The target is a minor capsid protein from Ruminococcus sp., or possibly one domain of it. The site of interest combines a stretch of loop with neighboring helices, and the binder is a nanobody.

Target sequence: MAGVTITLNMAAVKERLQEAAQRAVADTAMAALKDCNYYCKQDQGQLIASSQIHSEPEKGILRWKTPYARRQYYLDAARKKPNPNARKMWAHHAASVHGAEWLLRMQTAFTKYAKER

Starting nanobody: EVQLVESGGGLVQAGGFLRLSCELRGSTSGPYLMAWFRQAPGKEREFVAGMGRGSYSAEFVKGRFTISRDNAKSTVYLQMSSLKPEDTAIYFCARLDLSGGEIIFGDFDYWGRGTQVTVSS

This is the structural model for those sequences.
């Protein structure tokens, strides 16, 4: 009954799959952030910059952080300069346009990283 | 503490109608948004419609779902029409305090327990 060898093999496999998943999530989150910011209100650039600083791609967390971010996201009308694509609820819009693409990207990246070494 | 209590879910045939209710309980201060999200089995929770000063809805439900509010009852409604089997999901009421300076995509400050909507073909 060689339980030690089986335990070590399973622990190593689990760790590699977890790493592959984390890398795939990070890759996908970074692509999704770019897609979201294509529609993000730009005005002085504070919202976009805050998302690049405060997001946690390895956890799949996209975050915009400014004093009025919530009002700008849900309530205030978007100015079309300097970003003519700007709109309210920019991340929800990006998800509606790109969601299938993000899912495919996640699956592809996970398969790639799970096969590495 | 803020509590959100959903009701009105159930089984309905395709093409049918359903009205979900969300009662806001607890003290509130400052401006806030109420919203409906849904989650189908095996899928991520997704935004359906929200209401602050005005109403907003996701593109996939545009023209079929209407969000409204009764301030006297502290209740927000989601009127669902032309229901399709793909609308089958658990529907969650959520609240976001608008005075905050942080948006995390897919997340709100307070969540209800959800109410099941099942649309049969």
């Amino acid at each position: 009954m060689a339980g030690v060898t089986i335990t070590l093999n399973m622990a190593a496999v689990k760790e590699r799959l977890q790493e592959a998943a984390q890398r795939a999530v990070a890759d996908t989150a970074m692509a999704a952030l770019k897609d979201c910011n294509y529609y993000c209100k730009q005005d002085q650039g504070q919202l976009i910059a805050s998302s690049q600083i405060h997001s946690e791609p390895e956890k799949g967390i996209l975050r915009w952080k400014t004093p009025y971010a919530r009002r700008q996201y849900y309530l205030d009308a978007a100015r079309k300069k300097p970003n003519p694509n700007a709109r309210k609820m920019w991340a929800h819009h990006a998800a509606s346009v790109h969601g299938a693409e993000w899912l495919l990207r996640m699956q592809t990246a996970f398969t790639k990283y799970a096969k590495e070494r | 503490e803020v509590q959100l209590v959903e009701s009105g879910g159930g089984l309905v045939q395709a093409g049918g109608f359903l009205r979900l209710s969300c009662e806001l309980r607890g003290s509130t201060s400052g401006p806030y948004l109420m919203a409906w999200f849904r989650q189908a089995p095996g899928k991520e929770r997704e935004f359906v419609a929200g209401m602050g000063r005005g109403s907003y809805s996701a593109e996939f439900v545009k023209g079929r779902f209407t969000i409204s509010r009764d301030n006297a009852k502290s209740t927000v409604y989601l009127q669902m029409s032309s229901l399709k089997p793909e609308d089958t999901a658990i529907y969650f009421c959520a609240r976001l305090d608008l005075s905050g300076g942080e948006i995390i995509f897919g997340d709100f400050d307070y969540w209800g327990r959800g109410t099941q909507v099942t649309v049969s073909s």

The site spans the target's loop from Ile61 to Pro67, helical residues between Ala69 and Leu75, and a patch between Arg87 and Ala95. Numbering is sequential along each chain and follows no antibody scheme. Each round mutates the parent, meaning the best nanobody so far. All structures and outcomes here are computed predictions, untested by experiment.

## Round 1: L96Y+D109N

Does L96Y+D109N compromise binding relative to the starting nanobody?

Prediction: Yes, it does. The mutations put a ring and a neutral amide into CDR3, the nanobody's third binding loop. Neither design docks convincingly, so contacts cannot explain the decline.

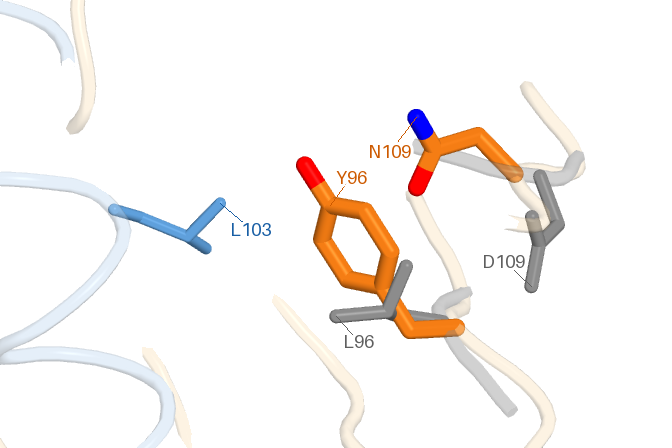
L96Y+D109N near target Leu103, with the old binder laid onto the new pose (old side chains gray, new ones orange, target residues blue). Dashes in these pictures mark polar contacts in a single prediction; the discussion ignores those that don't recur across predictions.

## Round 2: G101D+D109A

Does G101D+D109A make the nanobody less effective at binding?

Prediction: Yes, less effective. A negative charge moves within CDR3, but there is still no reliable complex to interpret.

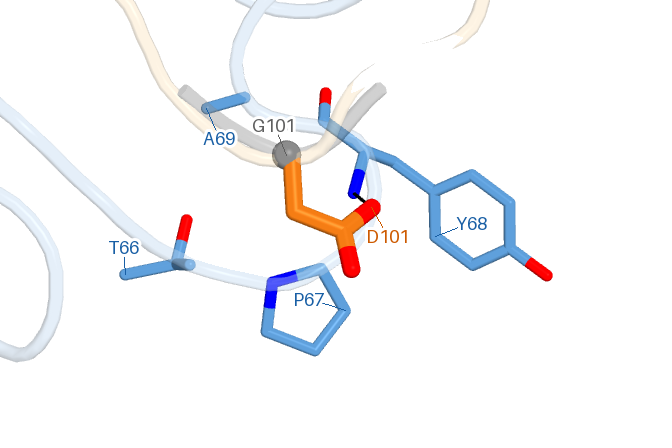
G101D with target Thr66, Pro67, Tyr68 and Ala69.

## Round 3: F108W

Following F108W, how does the nanobody compare with its parent?

Prediction: It binds better. A credible pose appears, with CDR3's Trp108 lying against target Tyr74 and hydrogen bonding to it. Tryptophan's broader ring and NH group, which phenylalanine lacks, may help anchor the loop. F108W carries forward.

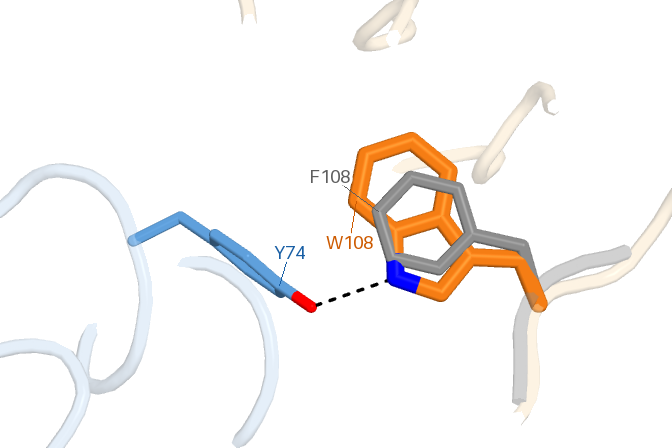
F108W with target Tyr74.

## Round 4: G101Q+I103Y

Is the G101Q+I103Y variant a weaker or stronger partner?

Prediction: Stronger, it appears. Binder positions 101 and 103 keep their backbone hydrogen bonds to target Thr66 and Trp64, respectively. Tyr103 gives up isoleucine's packing against target Trp64, still nestles among Ala69, Arg70, Tyr73 and Tyr74, and adds a hydrogen bond to Tyr74. That bond may help, though the two mutations' effects cannot be separated. Both carry forward.

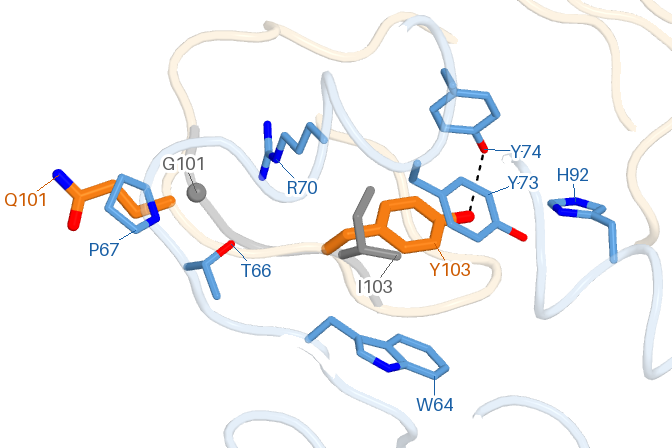
G101Q+I103Y with target Trp64, Thr66, Arg70, Tyr73 and Tyr74.

## Round 5: L33Y+D97Y

What happens to binding with L33Y+D97Y?

Prediction: It probably deteriorates sharply. In the parent, CDR1's Leu33 rests against target Tyr74, and CDR3's Asp97 makes a backbone hydrogen bond to target Arg70. The variant has no dependable pose, perhaps because one or both new rings crowd this helix.

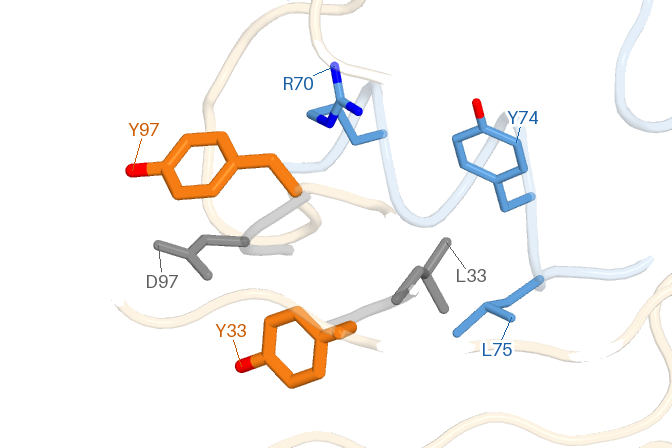
L33Y+D97Y with target Arg70, Tyr74 and Leu75.

## Round 6: Y103F+F105L

What affinity change is expected for Y103F+F105L?

Prediction: A decrease. Lacking a hydroxyl, binder Phe103 loses the hydrogen bond to target Tyr74, and it trades packing against Ala69 and Arg70 for Trp64. Binder Leu105 still touches target Ala91 and His92 but loses the backbone bond to Leu62. Either mutation could be responsible.

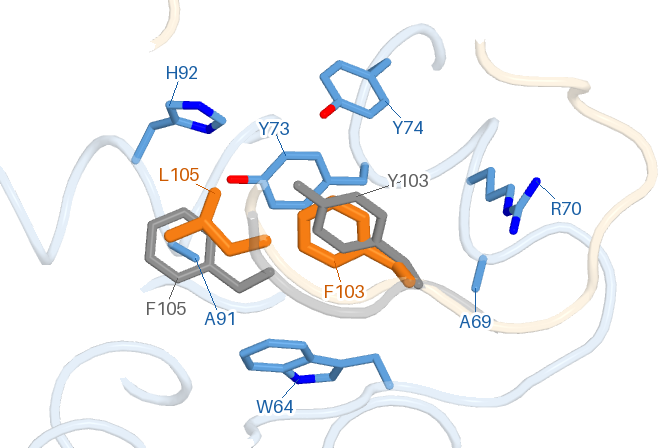
Y103F+F105L with target Trp64, Tyr73, Tyr74, Ala91 and His92.

## Round 7: L33N+Y103Q

Does L33N+Y103Q compromise binding relative to the parent?

Prediction: Yes, severely. Two side chains that lean on target Tyr74 become polar amides, and the docking turns uncertain. Amides are probably a poor substitute for nonpolar surface against that ring.

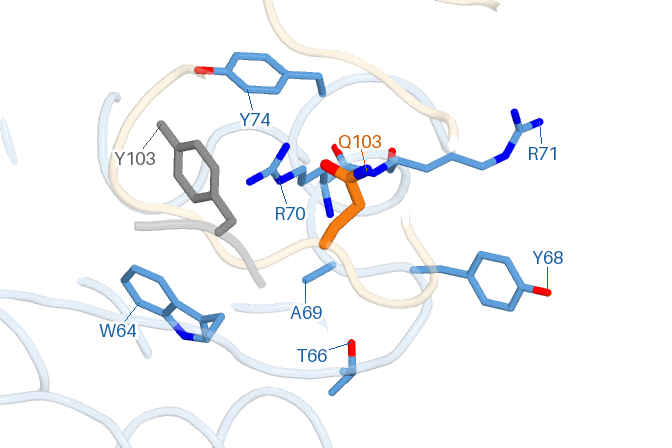
Y103Q laid onto the parent's pose, with target Trp64, Ala69, Arg70 and Tyr74.

## Round 8: L96D

Does L96D render the nanobody less effective at binding?

Prediction: Yes, far less effective. Binder Leu96 sits against target Arg70 and Tyr74, and with aspartate no clear pose remains. An acid near arginine might look attractive, but losing hydrophobic contact and partly burying a charge probably cost too much.

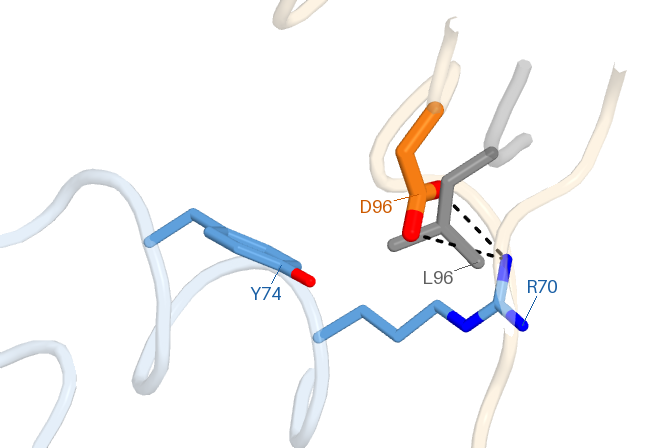
L96D with target Arg70 and Tyr74.

## Round 9: L96A+Y103S

Following L96A+Y103S, how does binding compare with the parent's?

Prediction: It is much worse. Both original side chains press against target Arg70 and Tyr74. Shortening them probably hollows out the interface, and the nanobody can no longer be placed reliably.

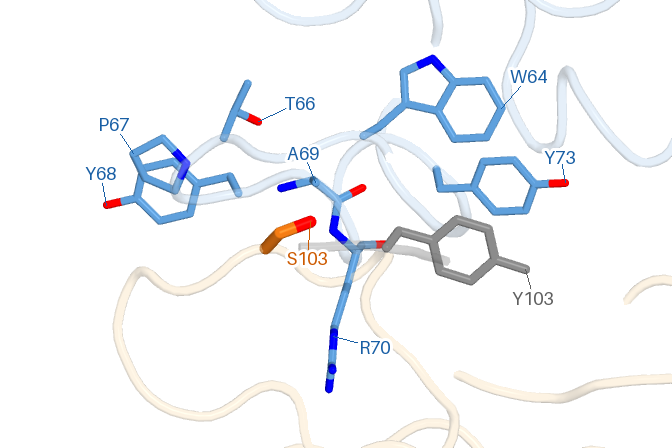
Y103S laid onto the parent's pose, with target Trp64, Ala69, Arg70 and Tyr73.

## Round 10: E59L+I104K

Does E59L+I104K make a weaker or stronger partner?

Prediction: Weaker, it appears. In CDR2, Leu59 loses glutamate's hydrogen bond to target Ser96. In CDR3, Ile104 touches target Ile61 and Arg63, whereas Lys104 keeps only the Ile61 packing and brings a positive charge near Arg63. Repulsion, the lost bond or both seem to outweigh a new contact between binder Phe47 and target Tyr74.

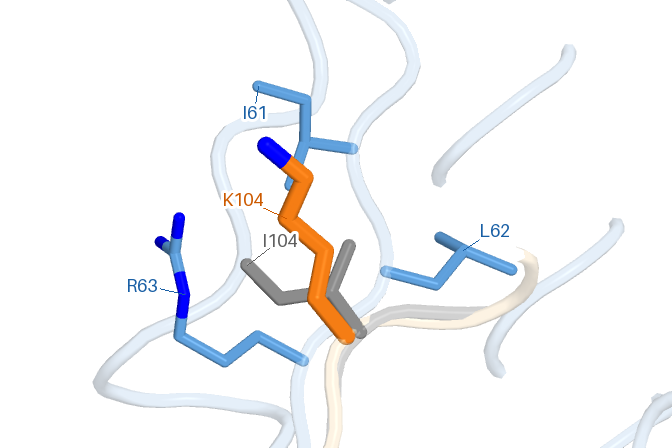
I104K with target Ile61, Leu62 and Arg63.

## Round 11: Q101Y

What happens to binding when the nanobody carries Q101Y?

Prediction: It probably falls steeply, and the pose becomes unreliable. Binder Gln101 pairs with target Thr66 backbone to backbone, which tyrosine could also do in principle, so this contact does not explain the loss.

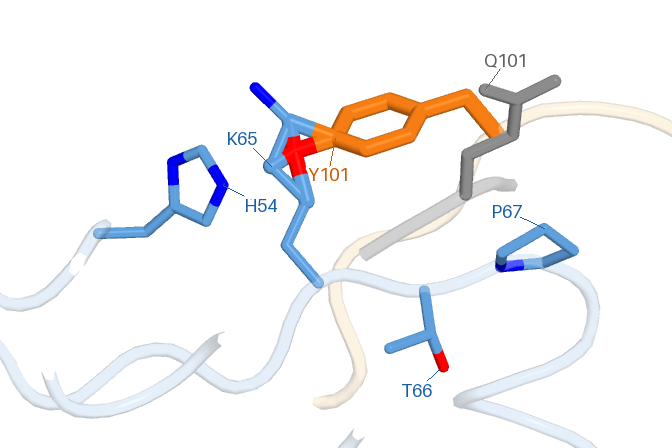
Q101Y with target His54, Lys65, Thr66 and Pro67.

## Round 12: L33M+D97Y

What is the expected affinity change for L33M+D97Y?

Prediction: A large decrease. No trustworthy pose preserves these positions' contacts with target Tyr74 and Arg70. Methionine is a mild replacement for leucine, so suspicion falls on binder Tyr97, shared with round 5, though neither round isolates it.

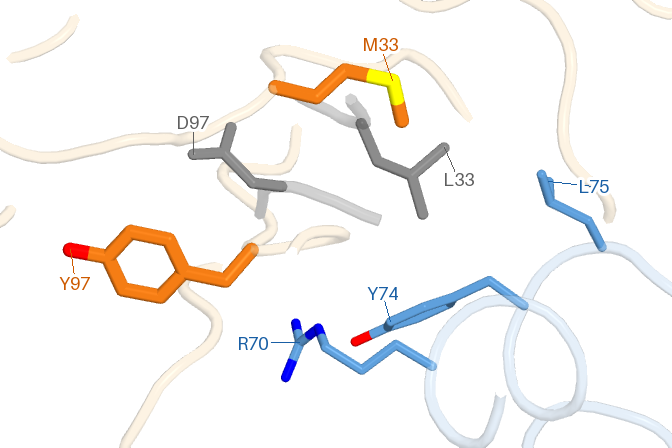
L33M+D97Y with target Arg70, Tyr74 and Leu75.

## Round 13: E102V

Does E102V compromise binding?

Prediction: Yes, badly. Binder Glu102 forms a salt bridge with target Arg63, lies along Arg63 and Lys65, and makes a backbone hydrogen bond to Arg70. Valine leaves the docking unresolved, probably because it has neither the charge nor the reach for this basic patch.

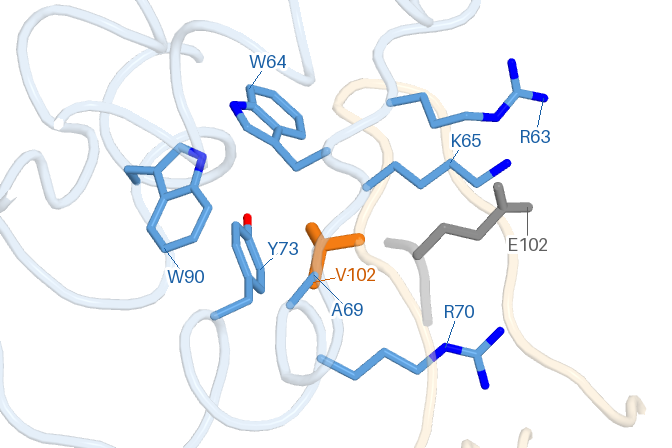
E102V laid onto the parent's pose, with target Arg63, Lys65 and Arg70.

## Round 14: L96I

Does L96I leave the nanobody less effective at binding?

Prediction: No, about equally effective. Isoleucine keeps the contacts with target Arg70 and Tyr74, and binder Leu98 gains one with target Leu75. A similarly sized hydrophobic residue seems acceptable, but the parent keeps leucine.

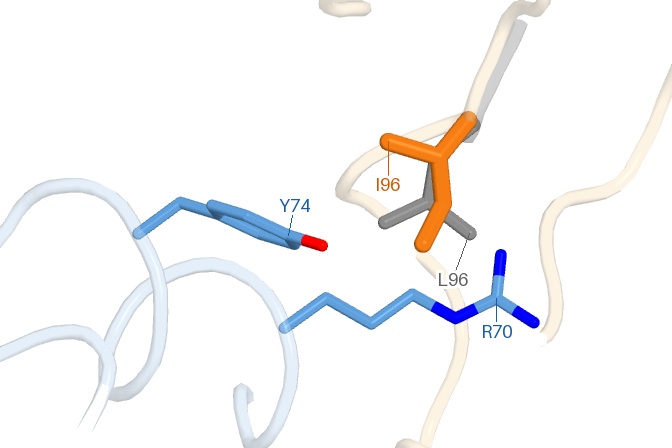
L96I with target Arg70 and Tyr74.

## Round 15: Y56D+F105L

Following Y56D+F105L, how does the nanobody compare with its parent?

Prediction: It binds worse. CDR2's Asp56 gains a salt bridge to target Lys88 but gives up tyrosine's packing against Tyr74 and Met89. Binder Leu105 keeps only target Ala91, losing His92 and the Leu62 backbone bond, while binder Tyr103 slips away from target Ala69. The new charge pair apparently cannot repay these losses.

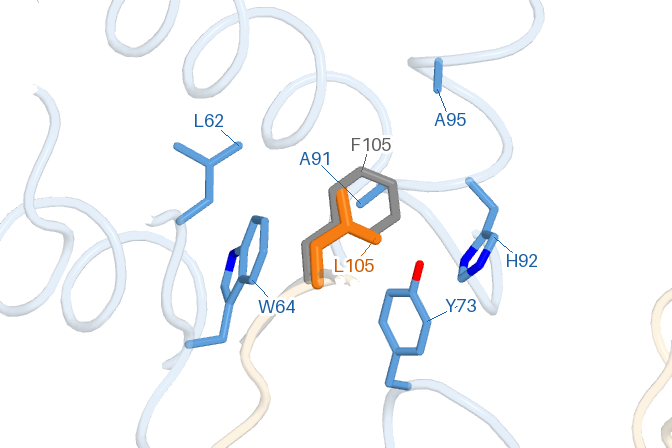
F105L with target Leu62, Ala91 and His92.

## Round 16: Y56F+D97E

Is the Y56F+D97E variant a weaker or stronger partner?

Prediction: Much stronger, it appears. Binder Phe56 still meets target Tyr74 and Met89, and binder Glu97 keeps the backbone bond to target Arg70, so the contacts do not explain the gain. Shedding a hydroxyl may ease burial of the ring, or a longer acid may better suit the nearby arginine. Both mutations carry forward.

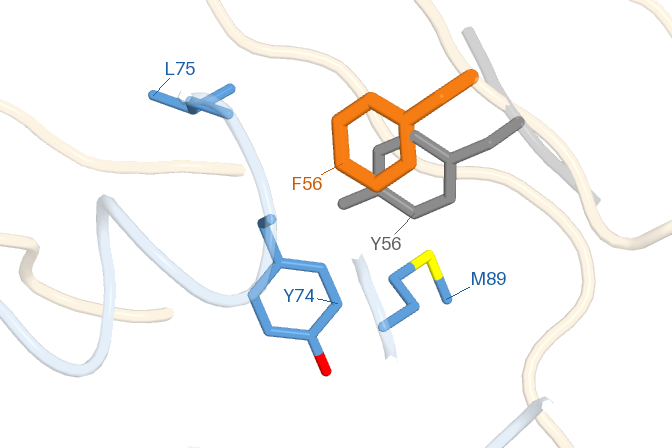
Y56F with target Tyr74, Leu75 and Met89.

## Round 17: E97W

What happens to binding with E97W?

Prediction: It probably deteriorates greatly, leaving no convincing pose. Although the parent's bond to target Arg70 is a backbone one, the side chain seems to matter. Added bulk, lost charge or both could explain this result and those of the D97Y variants.

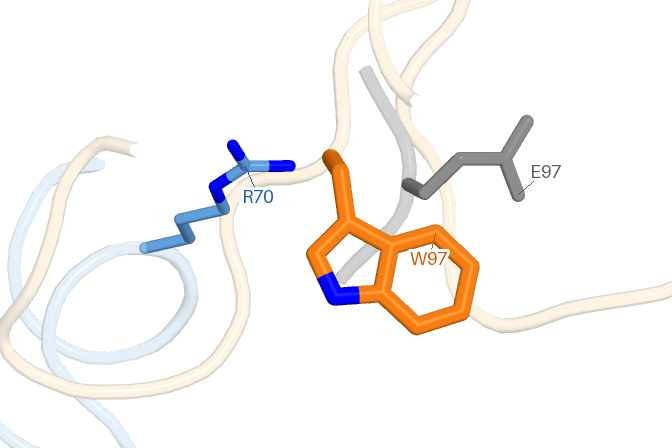
E97W laid onto the parent's pose, with target Arg70.

## What this target wants

The best design comes from round 16 and carries Y56F+D97E+G101Q+I103Y+F108W. Its interface is confidently modelled, and it is predicted to bind far better than the start.

Final nanobody: EVQLVESGGGLVQAGGFLRLSCELRGSTSGPYLMAWFRQAPGKEREFVAGMGRGSFSAEFVKGRFTISRDNAKSTVYLQMSSLKPEDTAIYFCARLELSGQEYIFGDWDYWGRGTQVTVSS

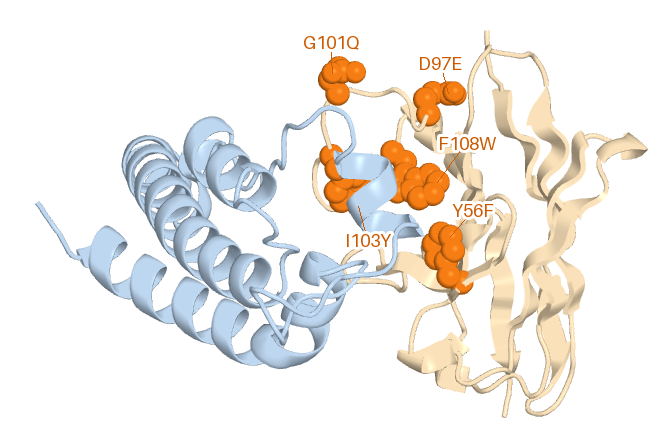
The final complex, with the target pale blue, the binder pale orange and side chains that differ from the start as orange spheres.

The predictions favor a CDR3 that runs along the target's loop, with binder Gln101, Tyr103 and Phe105 bonding backbone to backbone with target Thr66, Trp64 and Leu62. Between them, the binder's acidic Glu102 and hydrophobic Ile104 both meet target Arg63.

They also favor surrounding target Tyr74 with aliphatic side chains at binder positions 33 and 96, phenylalanine at 56, and hydrogen-bonding aromatics at 103 and 108. Near target Arg70, the best design places two acids, Glu97 and the salt-bridging Asp109. Binder Phe47 and Phe105 cover the patch around target His92.

The changes to avoid, by these predictions, are large rings at binder positions 97 or 101, aspartate at 96, and losing the acid at 102. Paired mutations also argue, less directly, against shrinking Tyr103 or Phe105, replacing Leu33, or putting a positive charge at 104.